Engineer: This site on a peptidase M17 leucyl aminopeptidase N-terminal domain-containing protein from Bdellovibrionota poses a mixed chemical problem: covering nonpolar side chains on strands and helices while satisfying the polar backbone beside them. The binder is an 87-residue minibinder.

The target sequence is: MGTYKADSPSEKSVDSRIHSLDVDADRALFTGEVQGLAVTFFENERPLAGLAGLLDWRFQGVISDYLREGAITGAAGQCAYIPITRNGIIYHLILAGAGESSAPGQRTKVPAETWKVLQKNLSSLKLKKIGISRRDFGDFTDDLLSKHMKGVPLWIVH

The starting binder is: SEEVSRLADELERLLEEGADLDTMIEVFEEILKHLKKPVAPGPGGLIMIPRDPELAEHHAEAVKNFPEEDVVEFLKNFVKAVKEQQQ

The two are predicted to dock like this:
């Protein structure tokens, strides 16, 4: 069966590289609708919560292992790339350090520094379909995303 | 391990000689295939933590996409980190 969908979310991005998928981030990743996810994590959020916490659980604690080793912290402007193989599929996790959240479990606006570093590294990595959750990144607008992530194709997910 | 140490010495030599980038990345990939514990440096300030030797080729390809100056700086730091780990 062919890809039926002229899904309206994907076609919103005619003049930009920003697309939309009406699907939760983790489902988009594990069904293959995106090949990776950019996710936030914070210095003051232990244990990990939100999408990073969910993915950490789904990938057998890999993110927590790196936190425990001190390799990543969540500092604003920190960016980490963690490809993971599962059943012959490579999943691309990009962790964007957003500094300190305003409260445990809250997803605050990410600093401009975080956006800048994410744009730079995704531009260099040239990964194919990378999703980004609106809720995880503090409920950005499409215009804000397009301004911060110039030249980087992204798929907005829930 | 003895193979990782030999490859790290080879990569260090290639860096000192200013060898061809593709040649240096091939040695980097070979190190990753034998490396048992991660090291944390990455190009352009990106933290790349190779954990799975089966992804060595994938990491090598990802590093190649960065500006050459960032790749060379990364490889120098990578060699240092690998040698410290092997002590």
């Amino acid at each position: 069966m062919g890809t039926y969908k002229a899904d309206s979310p994907s076609e919103k991005s005619v003049d930009s590289r920003i697309h939309s998928l009406d699907v939760d981030a983790d489902r988009a990743l594990f069904t293959g609708e995106v090949q990776g996810l950019a996710v936030t994590f914070f210095e003051n959020e232990r244990p990990l919560a939100g999408l990073a916490g969910l993915l950490d659980w789904r990938f057998q604690g890999v993110i927590s292992d790196y936190l425990r080793e001190g390799a990543i912290t969540g500092a604003a402007g920190q960016c980490a790339y963690i490809p993971i193989t599962r059943n012959g599929i490579i999943y691309h996790l990009i962790l964007a350090g957003a500094g300190e959240s305003s409260a445990p479990g809250q997803r605050t606006k990410v600093p401009a520094e975080t956006w800048k570093v994410l744009q730079k590294n995704l531009s260099s990595l040239k990964l194919k379909k990378i999703g980004i959750s609106r809720r995880d990144f503090g409920d950005f607008t499409d215009d804000l995303l397009s301004k911060h992530m110039k030249g980087v194709p992204l798929w907005i997910v829930h | 391990s003895e193979e990782v140490s030999r490859l790290a010495d080879e990569l260090e030599r290639l860096l000192e000689e200013g060898a061809d980038l593709d040649t240096m990345i091939e040695v980097f990939e070979e190190i990753l295939k034998h490396l048992k514990k991660p090291v944390a440096p990455g190009p352009g300030g990106l933290i790349m933590i190779p954990r799975d030797p089966e992804l060595a080729e994938h990491h090598a390809e990802a590093v190649k996409n960065f500006p050459e100056e960032d790749v060379v700086e990364f490889l120098k730091n990578f060699v240092k980190a690998v040698k410290e780990q092997q002590q």

How do they meet?

Analyst: All structures here are computed rather than measured, as is each verdict on whether binding rises, falls or holds. A binder loop containing Leu46 through Arg51 runs along the target strand around Cys79 and Tyr81 and reaches the helix bearing Tyr66. The binder's third helix and its flanking loops span target Pro83 to Leu125. Each round alters the best design so far, the parent.

Engineer: What does L46A do in that binder loop?

Analyst: It is predicted to impair binding, so the parent stays. Leu46 nestles among target Cys79, Ala80, Tyr81, Asn121 and Leu125. Alanine makes only a backbone hydrogen bond to Cys79, while binder Ile47 loses its own bond there and its contacts with target Ile72 and Gln78. Leucine's bulk probably seats the loop between strand and helix.

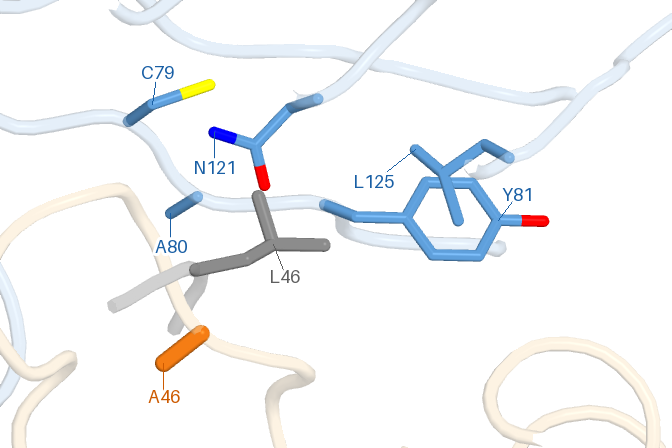
L46A, with the old side chain gray, the new one orange, and target Cys79, Ala80, Tyr81, Asn121 and Leu125 blue. Here and below, any dashes link polar atoms that lie close in one sampled model; the text counts only contacts that most of the models share.

Engineer: And N65T, in the third helix?

Analyst: This substitution is expected to reduce affinity and is dropped. Asn65 hydrogen-bonds to the backbone of target Leu125. Threonine bonds to the Ser124 backbone instead and leans on Leu125, while binder Met48 leaves target Tyr81. The two polar side chains are apparently not interchangeable.

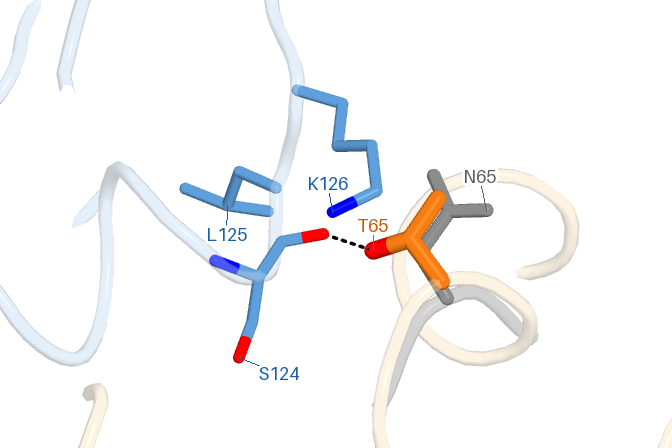
N65T beside target Ser124, Leu125 and Lys126.

Engineer: What about H58Y, in the same helix?

Analyst: Predicted binding is about the same, and histidine stays. His58 rests against target Tyr81 and Pro83 and hydrogen-bonds to Tyr81, whereas tyrosine lies on Pro83 and Ile90. Binder Ala62 replaces Met48 against Tyr81, and binder Leu55 loses Ile90. The gains and losses may cancel.

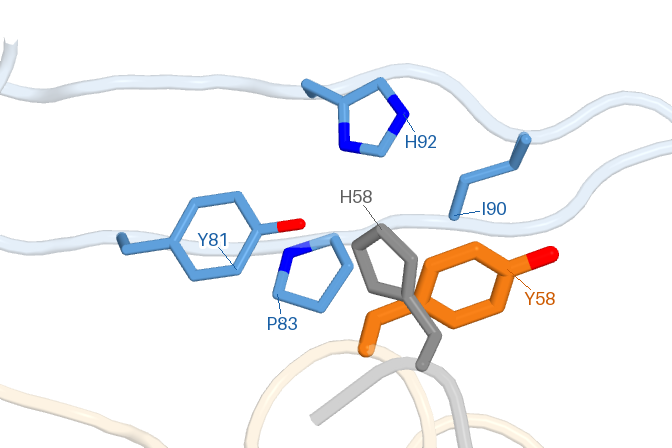
H58Y with target Tyr81, Pro83, Ile90 and His92.

Engineer: How does P43I fare?

Analyst: Affinity is expected to hold, and the parent is unchanged. Proline and isoleucine both merely graze target Asn121 from this loop position, so the new side chain seems to find little to cover.

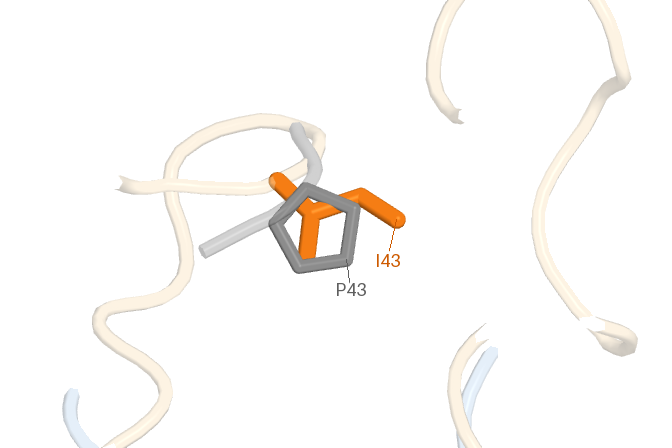
P43I, with no target residue close enough to draw.

Engineer: What happens with F66I, just past the third helix?

Analyst: It is predicted to impair binding severely and is discarded. Phe66 covers target Ser124 and Leu125, but isoleucine reaches only Ser124. Although binder Pro38 gains target Ala71, Ile47 loses target Ile72, and Met48 and His58 stop resting against target Tyr81. The broad ring may help position the whole binder.

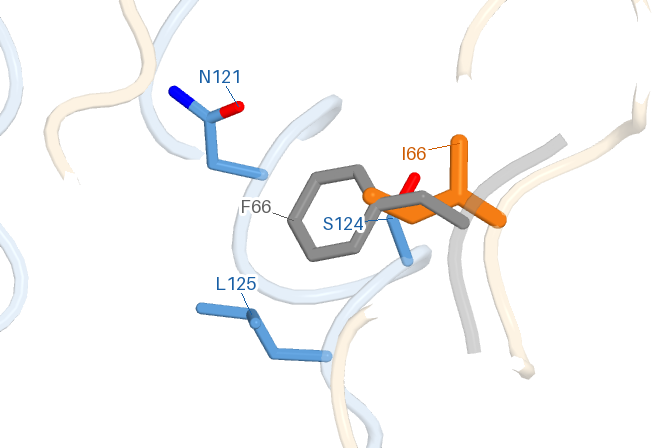
F66I facing target Asn121, Ser124 and Leu125.

Engineer: And F66A at that position?

Analyst: That is expected to reduce affinity sharply, so phenylalanine stays. The variant cannot be placed reliably on the target, leaving its contacts unknown. A methyl group presumably cannot replace the ring against target Ser124 and Leu125.

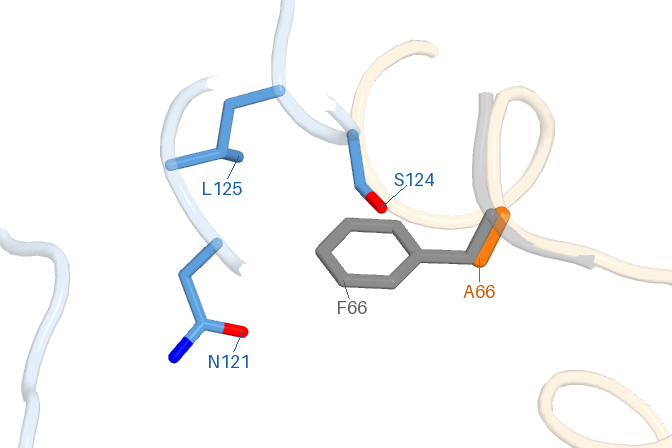
F66A laid onto the parent's pose, near target Asn121, Ser124 and Leu125.

Engineer: Back in the loop along the strand, what does M48L do?

Analyst: It is predicted to preserve binding and is not carried forward. Either nonpolar side chain rests on target Tyr81. Other contacts reshuffle, with gains including a salt bridge from binder Asp70 to target Lys120, and losses at target Ile72 and Ile90.

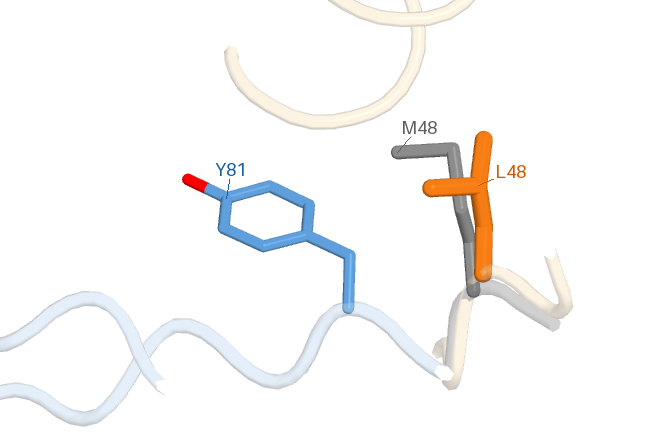
M48L next to target Tyr81.

Engineer: What comes of F66Q?

Analyst: Glutamine is predicted to impair binding greatly, and the parent stands. No dependable bound arrangement emerges. Together with isoleucine and alanine, this suggests that the patch at target Ser124 and Leu125 favors a large, flat, nonpolar partner.

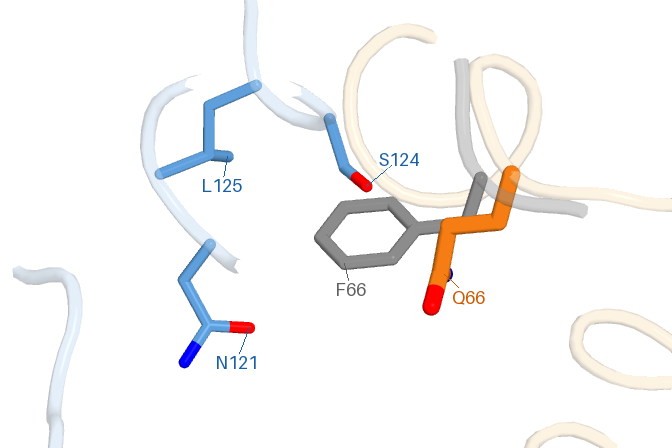
F66Q superimposed on the parent's pose, with target Asn121, Ser124 and Leu125.

Engineer: How about N65I?

Analyst: It is expected to reduce affinity steeply and is set aside. Its placement is too uncertain to read contacts from. Isoleucine's side chain cannot make asparagine's hydrogen bond to target Leu125, and its branched shape may also fit poorly.

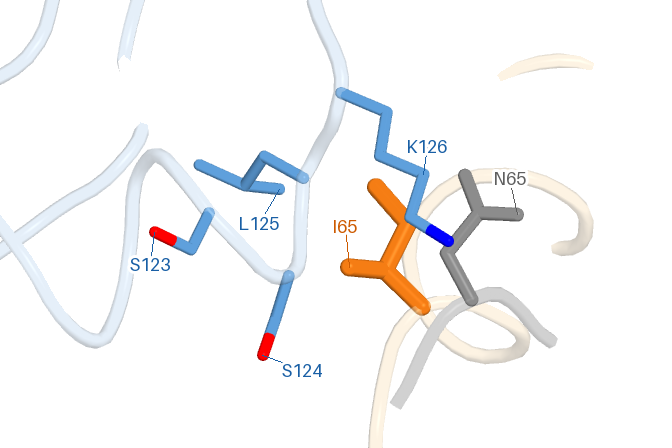
N65I laid onto the parent's pose, beside target Ser123, Ser124, Leu125 and Lys126.

Engineer: What does A62V do in the third helix?

Analyst: It is predicted to improve binding, and this variant becomes the parent. Alanine and valine both only brush target Tyr81 and Leu125, and binder His58 loses its packing against Tyr81. Valine might fill space better, but the contacts do not explain the gain.

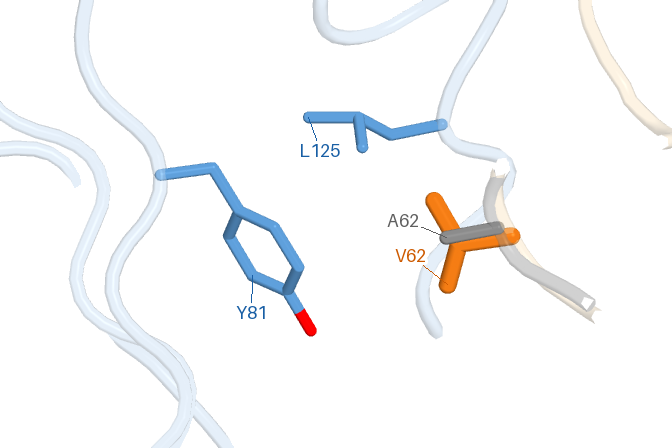
A62V near target Tyr81 and Leu125.

Engineer: And the loop substitution P50M?

Analyst: This one is expected to enhance affinity and joins A62V in the parent. Neither proline nor methionine touches the target consistently. Releasing proline's backbone constraint could let the loop settle, though that is conjecture.

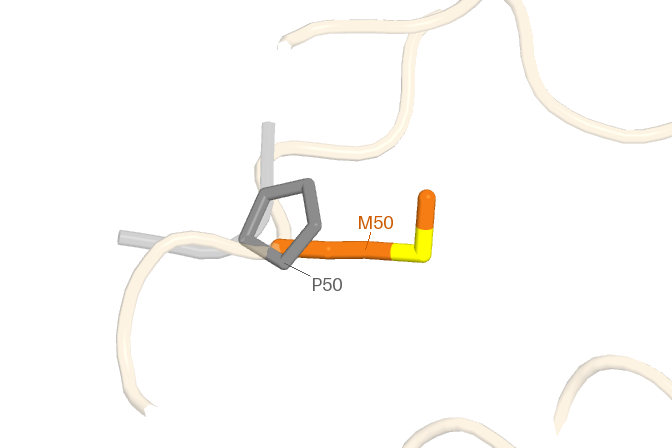
P50M, with no target residue within drawing range.

Engineer: What about M24Q, in the second helix?

Analyst: Predicted affinity is essentially unchanged, so methionine remains. Neither side chain makes lasting contact with the target, which may be why the added polarity matters little.

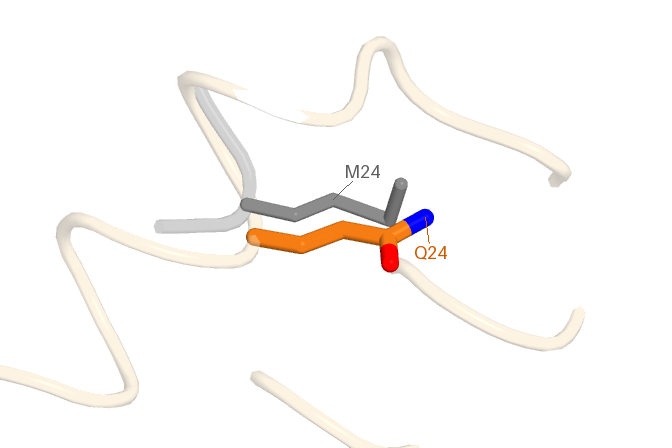
M24Q, with no target residue near enough to show.

Engineer: How does the round with N65F go?

Analyst: Phenylalanine is predicted to impair binding and is not kept. In this parent, Asn65 both hydrogen-bonds to the backbone of target Leu125 and lies against Lys126. The ring retains only the Lys126 contact, suggesting that bulk does not make up for the polar amide.

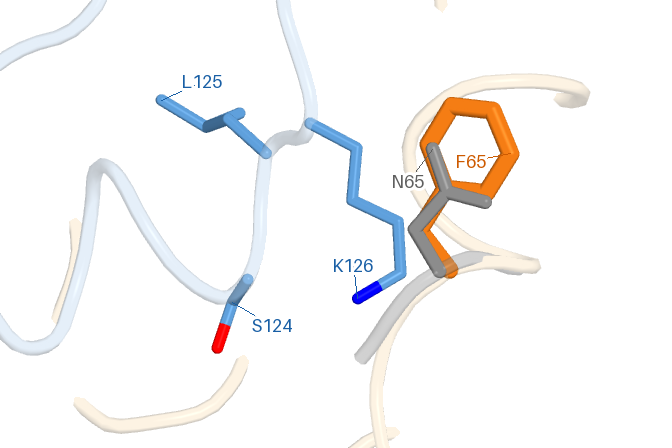
N65F alongside target Ser124, Leu125 and Lys126.

Engineer: What does H59F do in the third helix?

Analyst: It is expected to enhance affinity and enters the parent. Both rings sit on target Pro83, but the less polar phenylalanine plausibly suits proline's hydrocarbon ring better. Binder Asp52 also gains a hydrogen bond to target Thr85, while His58 leaves Pro83 and Asn65 loses its bond to target Leu125, so the effect may not be purely local.

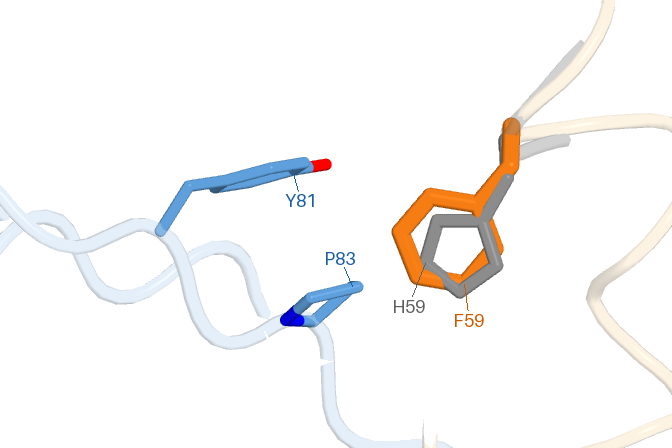
H59F with target Tyr81 and Pro83.

Engineer: And N65L on that parent?

Analyst: It is predicted to impair binding severely, so asparagine stays. Asn65 rests on target Lys126, whereas leucine only skims Ser124, Leu125 and Lys126. Binder Met48 loses target Tyr81, and the hydrogen bonds from binder Arg51 and Asp52 to target Tyr66 and Thr85 disappear. This parent already lacks the Leu125 bond, so asparagine's size and polarity probably matter beyond that one interaction.

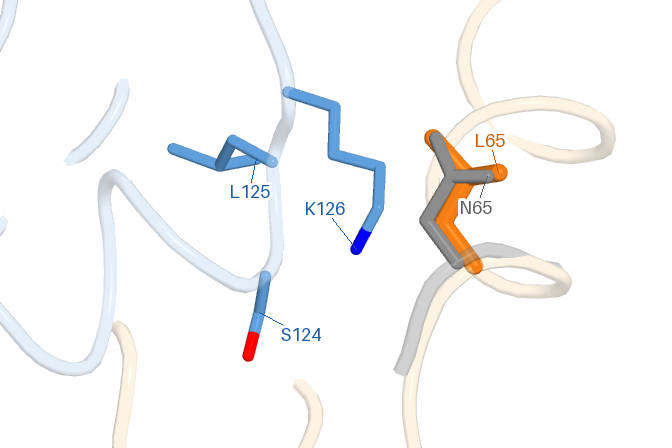
N65L near target Ser124, Leu125 and Lys126.

Engineer: Which design comes out best overall?

Analyst: The one carrying A62V, P50M and H59F. Together they are predicted to improve binding greatly over the start, and the interface is modelled with confidence.

Its sequence is: SEEVSRLADELERLLEEGADLDTMIEVFEEILKHLKKPVAPGPGGLIMIMRDPELAEHFAEVVKNFPEEDVVEFLKNFVKAVKEQQQ

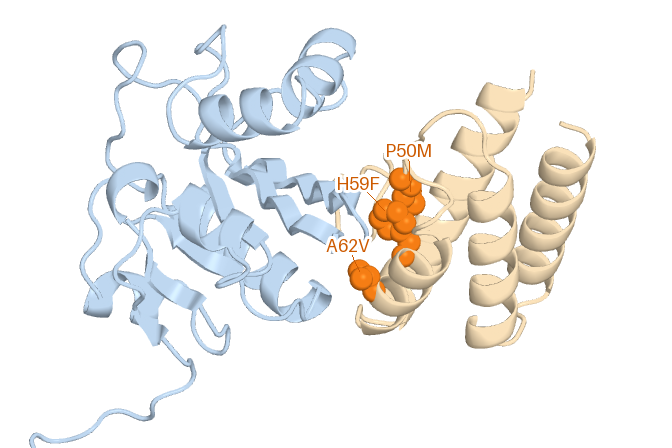
The final complex, with the target pale blue, the binder pale orange, and the side chains from A62V, P50M and H59F as orange spheres.

Engineer: So what does this target want from a binder?

Analyst: The predictions favor a nonpolar loop paired with the target strand. Binder Ile47 and Ile49 supply backbone hydrogen bonds along target Cys79 and Tyr81, a bulky Leu46 bridges strand and helix, and position 48 accepts methionine or leucine. Further along, binder Arg51 meets target Val62 and Tyr66, Asp52 bonds to target Thr85, and Leu55 covers target Pro83 and Ile90.

Around the third helix, they favor Phe59 on target Pro83, a compact polar Asn65 beside target Lys126, and the aromatic Phe66 over target Ser124 and Leu125, with histidine or tyrosine at 58. Binder Val62 and Met50 are preferred for reasons the contacts leave open. The predictions argue against shrinking Leu46 to alanine, replacing Phe66 with a smaller or polar side chain, and exchanging Asn65 for threonine or a hydrophobic residue.